Q: How does an antibody hold a site where acidic side chains, arginines and hydrophobic patches lie close together? The target is a YlxR family protein from Propionibacteriaceae.

Its sequence is: MPTRTCVGCRVAAEQDELTRIVVSDGVFIVDAARRLPGRGAYVHPGCVAQAIRSRGVQRTLKVAAVPSDQLDELLRGLAAGSAV

The starting antibody Fv is: VH: DVQLQESGPSLVKPSQTLSLTCSVTGDSVTSGQWSWIRKFPGNRLEYMGYVFKSGRTFYNPSLKSRISITRDTSKNQYYLDLNSVTTEDTATYYCANRALDYWGQGTLVTVSA VL: DIVLTQSPATLSVTPGNSVSLSCRASQSIFLNVHWYQQKSHESPRLLIKYASIRDSGIPSRFRGRGRGTRFRLSINSVETEDFGMYFCQQDFGMLLTFGGGTKLEIK

Co-folded model of the target and the binder:
């Protein structure tokens, strides 16, 4: 089974248990069912706050030099919804 | 070419366990993520839960104490068990992949004394 | 839970006219809304994914738009095969939820 490293906690996990974030036509999208092609950033639902602090999504998607209010809002929305 | 088909009883008595089978063809049951959805009378849809490729599950919290989703790799099937049913569990039950782009045809289950 | 509210509940239209169906989310779901059609005695059929992307084989008269909390499905020049139920669905949260549906019926 494919594994990916969570960009928050940096622990490898099975890909289908992680939240996938992609950029598609300049827009960041949570791709929960892996419908979209391209490079993905993967994060545990409970690790989104850590990923925000580390900027792991931006680094993995190679957008660290480009500010994105849309991505920041997306990540804050995910972090707020990830409480179990 | 993934195909899903539900099977099981059409009538279940209150307090019993509702047990359904989804037969998967065109893919291995361990290679995908598989879900159960139900449609109540009046056209309300409720997502019940799914099983990850690892075999771990996520359940709708409203069903958490009553629901179990399991798999049998040798038969290429996955299952729904819903305990302690009431008439409020009467619905058409669908199996589907997690992305909800492959659905079974649905099976009506009536819970009645 | 993320609640999706669809309106109107029923929409009567003469074939050839255009319609717009609404889906409102109780919190921002960004672009994570998908639209399904369900005709009598059939399983749901995916029409639109991620607010605006038509699934393969879906006619161009179906068009989705929106982001955040407000989404619309438009059907330009409704055809007789388009009558049935329409549902929005979100997968931004771990628990997937559906709207209550809009019945599209002949006027």
């Amino acid at each position: 089974m494919p594994t990916r490293t969570c960009v928050g906690c940096r622990v490898a996990a099975e890909q289908d248990e992680l939240t996938r974030i992609v950029v598609s036509d300049g827009v960041f999208i949570v791709d929960a069912a892996r419908r979209l092609p391209g490079r993905g950033a993967y994060v545990h639902p409970g690790c989104v706050a850590q990923a925000i602090r580390s900027r792991g999504v931006q680094r993995t998607l190679k957008v660290a030099a480009v500010p994105s209010d849309q991505l920041d809002e997306l990540l804050r929305g995910l972090a707020a919804g990830s409480a179990v | 070419d993934v195909q899903l088909q539900e099977s099981g009883p059409s009538l279940v008595k209150p307090s019993q366990t509702l047990s359904l089978t989804c037969s998967v063809t065109g893919d291995s049951v361990t290679s995908g993520q598989w879900s159960w959805i139900r449609k109540f009378p009046g056209n309300r849809l409720e997502y019940m839960g799914y099983v990850f490729k690892s075999g771990r599950t996520f359940y709708n919290p409203s069903l958490k104490s009553r629901i179990s989703i399991t798999r049998d790799t040798s038969k290429n099937q996955y299952y729904l068990d819903l305990n302690s049913v009431t008439t409020e569990d009467t619905a058409t039950y669908y199996c589907a992949n997690r992305a909800l782009d492959y659905w079974g045809q649905g099976t009506l289950v009536t819970v009645s004394a | 839970d993320i609640v999706l509210t669809q309106s109107p509940a029923t929409l009567s239209v003469t074939p050839g006219n255009s319609v717009s169906l609404s889906c409102r989310a109780s919190q921002s779901i960004f672009l994570n809304v998908h639209w399904y059609q369900q005709k009598s005695h059939e399983s749901p059929r995916l029409l639109i994914k991620y607010a605006s992307i038509r699934d393969s084989g879906i006619p161009s008269r179906f068009r989705g738009r929106g982001r955040g909390t407000r989404f619309r499905l438009s059907i330009n020049s409704v055809e007789t095969e388009d009558f049935g139920m329409y549902f929005c669905q979100q997968d931004f949260g771990m628990l997937l939820t559906f709207g209550g549906g809009t019945k599209l019926e002949i006027k």

A: It has to cover the nonpolar surface while giving charged groups either a partner or access to water. Nothing here is measured in a lab: the structures are predicted, and every effect is judged from the computed interface. HC and LC mark the antibody's heavy and light chains, numbered sequentially along each chain rather than by an antibody scheme.

Q: After HC A99->F, in CDR-H3, does binding go down?

A: No, predicted binding stays level. Alanine rests against target A33, while phenylalanine also covers A32 and makes a backbone hydrogen bond to target R35. HC D101 and LC K49 engage that arginine too, but the added contacts bring no clear benefit. The starting design remains the parent, the best design so far and the basis for the next variant.

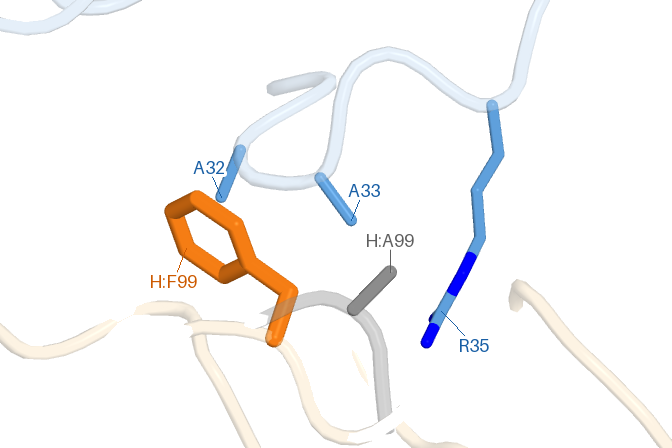
HC A99->F beside target A32, A33 and R35, with the old side chain gray, the new one orange and target residues blue. Here and below, any dashes link polar atoms that lie close in one sampled model; the discussion ignores those that don't recur across predictions.

Q: Could HC F52->V, in CDR-H2, cost the binder some grip?

A: No, the modelled grip stays as before, and so does the parent. The ring lies against target D16 and E17. Valine reaches only D16, which gains a hydrogen bond from HC Q33, so the ring appears dispensable.

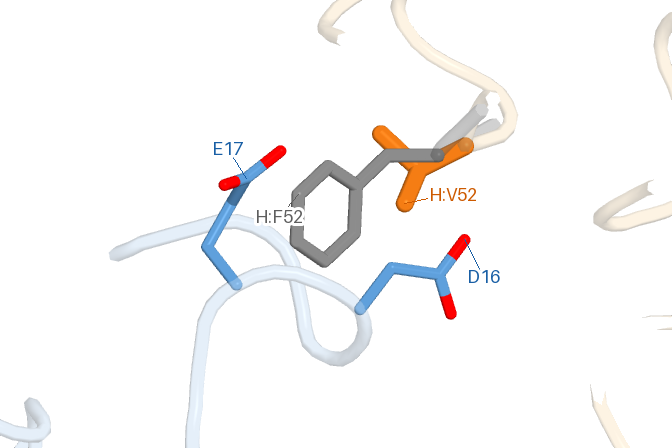
HC F52->V with target D16 and E17.

Q: Would you expect HC G32->D, in CDR-H1, to loosen the hold?

A: No, the predicted hold is unchanged. Neither glycine nor aspartate makes lasting contact with the target, and the variant is set aside.

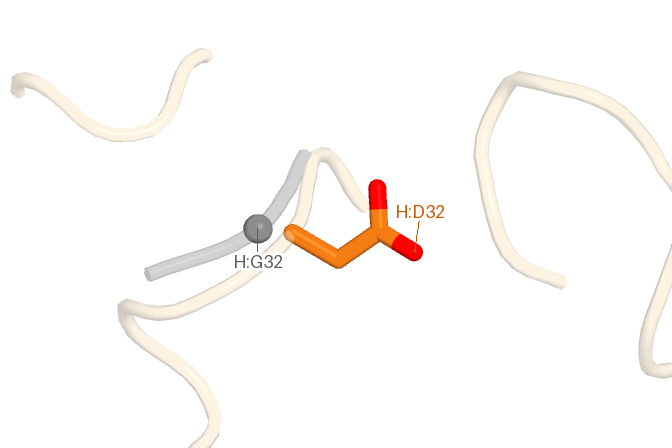
HC G32->D, with no target residue near enough to draw.

Q: Does binding drop with HC K53->R, in CDR-H2?

A: No, it is predicted to rise, and this variant becomes the parent. Arginine keeps lysine's contacts with target M1 and D16, including the backbone hydrogen bond to D16, and adds a salt bridge to that aspartate. Its broad guanidinium group probably meets the carboxylate more easily than lysine's amine does. HC Q33 also gains a hydrogen bond to target D16, while HC S54 loses one to target E17.

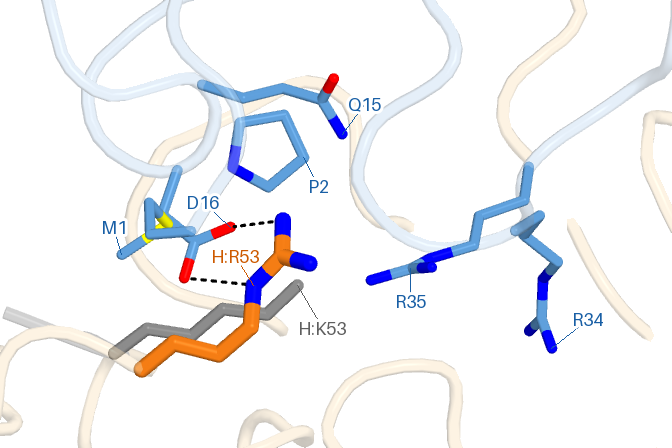
HC K53->R among target M1, Q15, D16 and R34.

Q: Might HC F58->Y, in the same loop, weaken the grip?

A: No, the computed grip is about the same. Neither ring settles against the target, so the added hydroxyl has no partner there. The parent keeps phenylalanine.

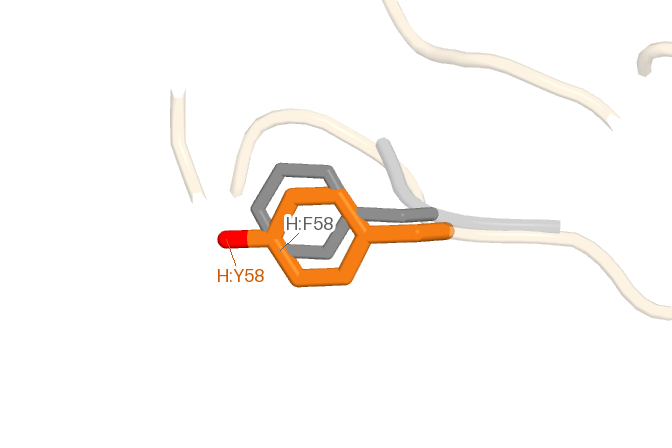
HC F58->Y, with no target residue within drawing range.

Q: Would HC F52->T loosen the hold?

A: No, it tightens the predicted hold and is carried forward. Threonine keeps the contact with target D16 but gives up E17, and HC R56 loses its salt bridge to that glutamate. These contacts don't explain the gain. A small polar group may suit the acidic surroundings better than a ring or valine, although the valine variant has a different parent.

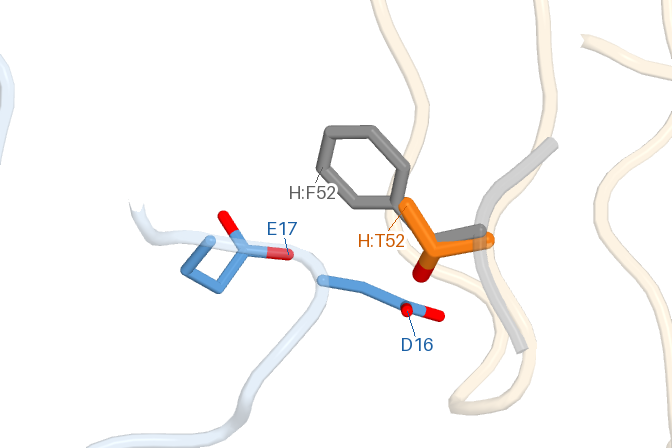
HC F52->T with target D16 and E17.

Q: On this parent, does binding go down after HC A99->F?

A: No, it again stays level in the prediction. Phenylalanine extends the contact from target A33 to A32 and makes the backbone hydrogen bond to R35, which LC K49 now touches. The parent is unchanged.

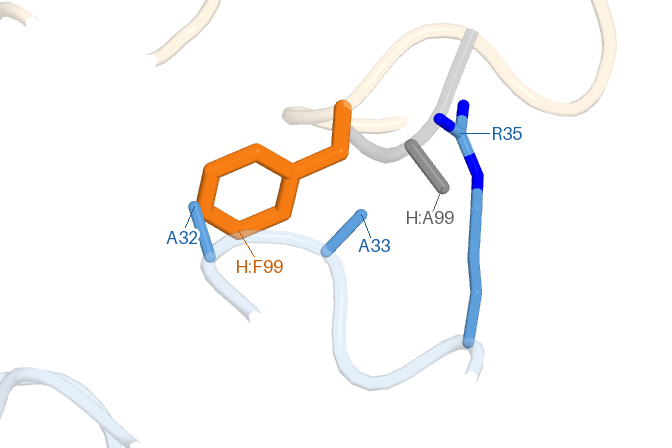
HC A99->F near target A32, A33 and R35.

Q: Could HC D101->E, in CDR-H3, cost some grip?

A: No, the expected grip stays as before. Aspartate has no stable target contact in this parent, and the longer glutamate only grazes target R35. Aspartate stays.

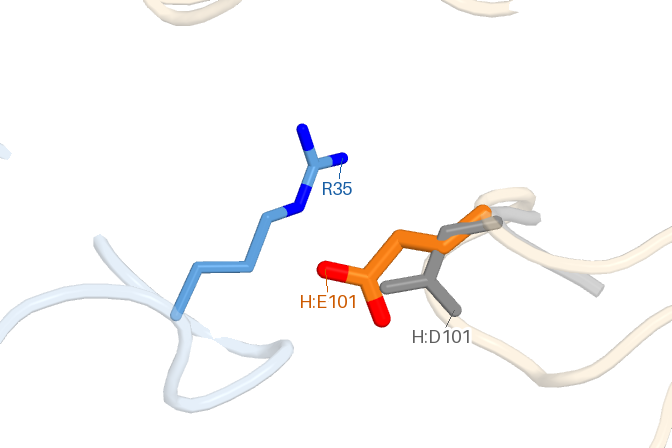
HC D101->E with target R35.

Q: Would you expect HC F58->Y to loosen this parent's hold?

A: No, the modelled hold is unchanged. Where phenylalanine makes no lasting contact, tyrosine now hydrogen-bonds to target E17. HC R56 regains its salt bridge there, and LC F30 meets target G77. Bonds to that glutamate may barely repay the water they displace, and the mutation is not kept.

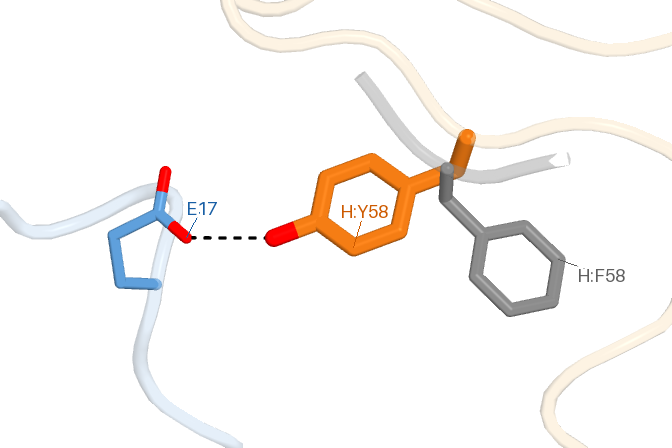
HC F58->Y with target E17.

Q: After HC R53->F, does binding fall?

A: Yes, predicted binding falls, so arginine stays. The ring lies against target M1 and D16 but loses the salt bridge and backbone hydrogen bond to D16, along with a hydrogen bond to target Q15. HC Q33 also lets go of the aspartate. New hydrogen bonds to it from HC T52 and HC S54 apparently cannot make up the difference.

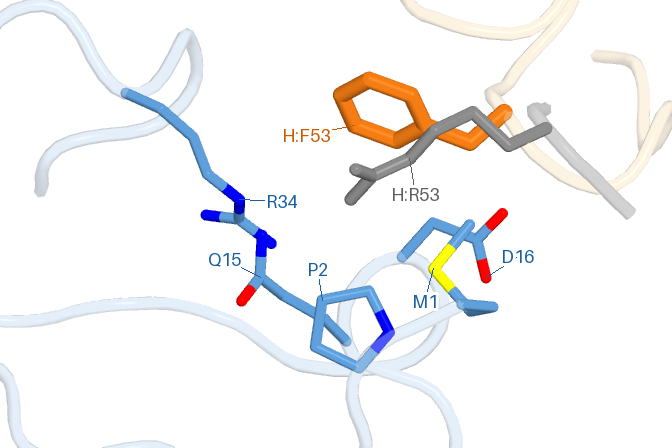
HC R53->F among target M1, Q15, D16 and R34.

Q: Could combining HC G32->D, HC A99->F, LC V33->I and LC K49->F cost the binder some grip?

A: No, the computed grip tightens, and all four pass into the new parent. In the framework, LC K49 only brushes target R35, whereas LC F49 lies against it. HC F99 again adds contact with target A32 and a backbone hydrogen bond to R35. HC position 32 and LC position 33, in CDR-L1, stay off the target. LC Y50 gains hydrogen bonds to the backbone of target A32 and A33, LC F30 reaches target G77, and HC R53 loses its bond to target Q15.

Replacing a positive charge beside an arginine with an aromatic face plausibly helps. Still, the HC mutations are each neutral alone on earlier parents and neither LC mutation is isolated, so none can take the credit.

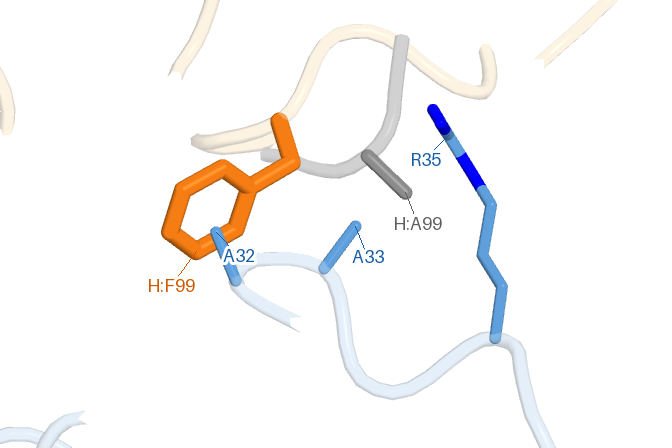
HC A99->F with target A32, A33 and R35.

Q: Would LC Y50->R, in CDR-L2, loosen the hold?

A: Yes, the predicted hold loosens, and tyrosine stays. Tyrosine sits against target I29, D31 and L36, hydrogen-bonding to D31 and to the backbone of A32 and A33. Arginine keeps only the I29 and L36 contacts. HC F99 also loses its bond to target R35, and HC R53 its packing against target D16. A positive charge may be unwelcome beside these hydrophobic residues and the target's own arginines.

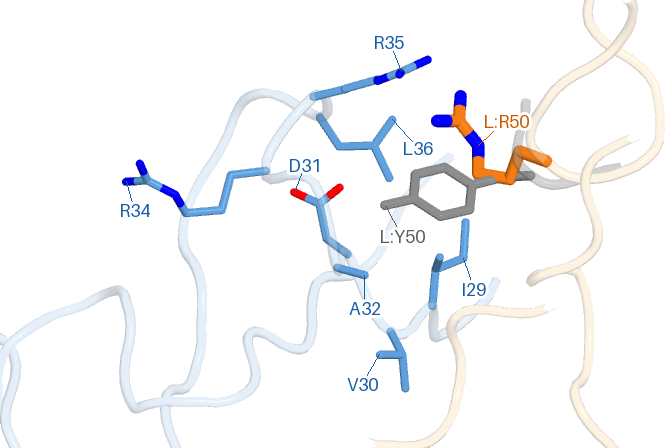
LC Y50->R among target I29, D31, R35 and L36.

Q: Does binding go down with HC R53->N, LC F30->K, LC Y50->W and LC F92->W together?

A: Yes, predicted binding drops sharply, and the parent stands. The variant cannot be placed reliably on the target, so its contacts are unknown. In the parent, LC F30 in CDR-L1 covers target E73, L74 and G77, while LC F92 in CDR-L3 covers target V30, L74, G77 and L78. Altering both rings, the tyrosine and the salt-bridging arginine probably disturbs several anchors at once, but no single mutation can be blamed.

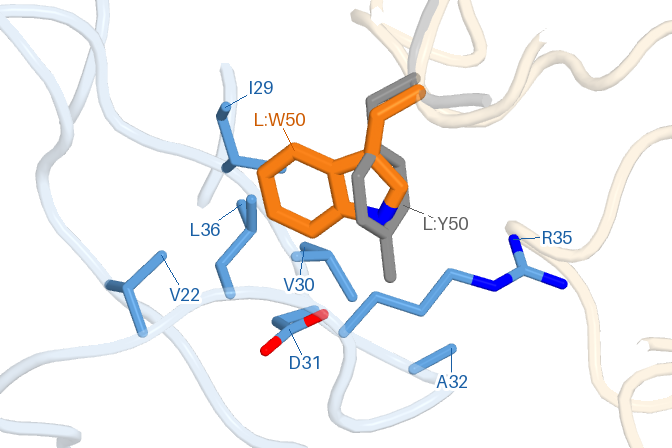
LC Y50->W, with the variant laid onto the parent's pose, near target I29, D31, R35 and L36.

Q: Could LC Y50->P cost some grip?

A: Yes, the modelled grip loosens, and the variant is dropped. Proline merely skims target L36, giving up tyrosine's packing and hydrogen bonds, probably because its short, rigid ring cannot span the patch. HC R53 also sits near the like charge of target R34.

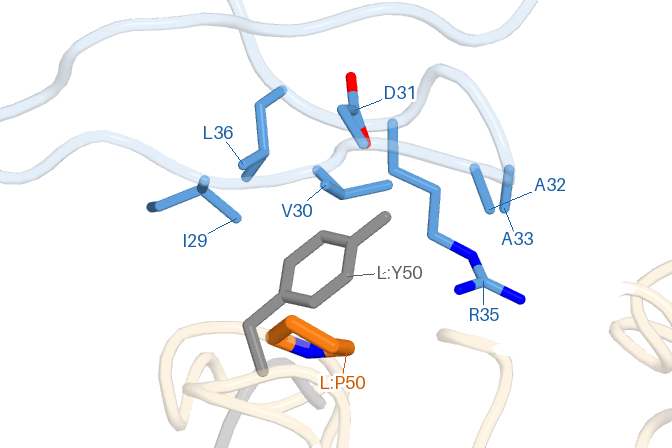
LC Y50->P among target I29, D31, A32 and L36.

Q: Would you expect HC D101->E to loosen the current parent's hold?

A: No, the computed hold is unchanged, and aspartate stays. Here it forms a salt bridge with target R35, which glutamate fails to keep. LC H34 loses its hydrogen bond to the same arginine, while LC Y50 gains contact with it. That salt bridge therefore looks dispensable.

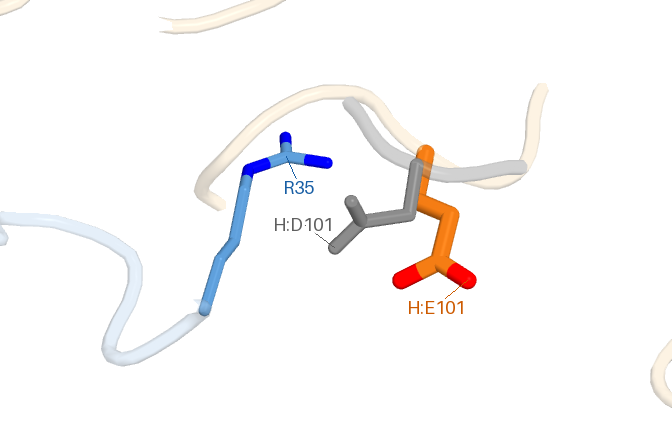
HC D101->E beside target R35.

Q: After LC Y50->L, does binding go down?

A: No, predicted binding stays level, and the parent keeps tyrosine. Leucine still lies against target I29 and L36, though it loses the D31 contact and all of tyrosine's hydrogen bonds. LC H34 also releases target R35, and HC R53 nears target R34, without evident cost. Set beside arginine and proline, this suggests that uncharged bulk on the hydrophobic patch matters more than the hydrogen bonds.

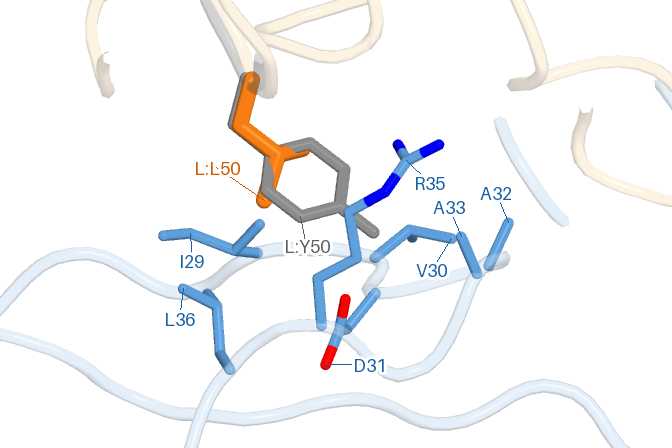
LC Y50->L among target I29, D31, A32 and L36.

Q: Which design comes out best overall?

A: The one carrying HC G32->D, HC F52->T, HC K53->R, HC A99->F, LC V33->I and LC K49->F. It is predicted to bind far better than the start, with a confidently modelled interface.

Its sequence is: VH: DVQLQESGPSLVKPSQTLSLTCSVTGDSVTSDQWSWIRKFPGNRLEYMGYVTRSGRTFYNPSLKSRISITRDTSKNQYYLDLNSVTTEDTATYYCANRFLDYWGQGTLVTVSA VL: DIVLTQSPATLSVTPGNSVSLSCRASQSIFLNIHWYQQKSHESPRLLIFYASIRDSGIPSRFRGRGRGTRFRLSINSVETEDFGMYFCQQDFGMLLTFGGGTKLEIK

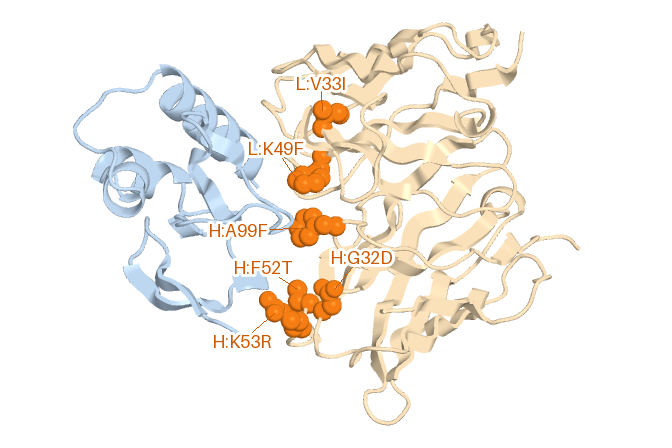
The whole final complex, with the target pale blue, the binder pale orange and side chains that differ from the start as orange spheres.

Q: What does this target want from a binder?

A: Around target D16, the predictions favor a salt-bridging arginine at HC 53 and a small polar threonine at HC 52, with HC Q33 alongside. Over target I29 and L36, they favor a sizeable uncharged side chain at LC 50, either tyrosine or leucine. Phenylalanines at HC 99 and LC 49 cover the target loop from A32 to R35, though their benefit appears only within a combination. LC F30 and LC F92 cover the target helix around L74 and seem worth keeping, although neither is changed alone.

The predictions disfavor phenylalanine at HC 53, arginine or proline at LC 50, and replacing several of these anchors together. They show little reward for extra polar contacts to target E17 or for a salt bridge to target R35.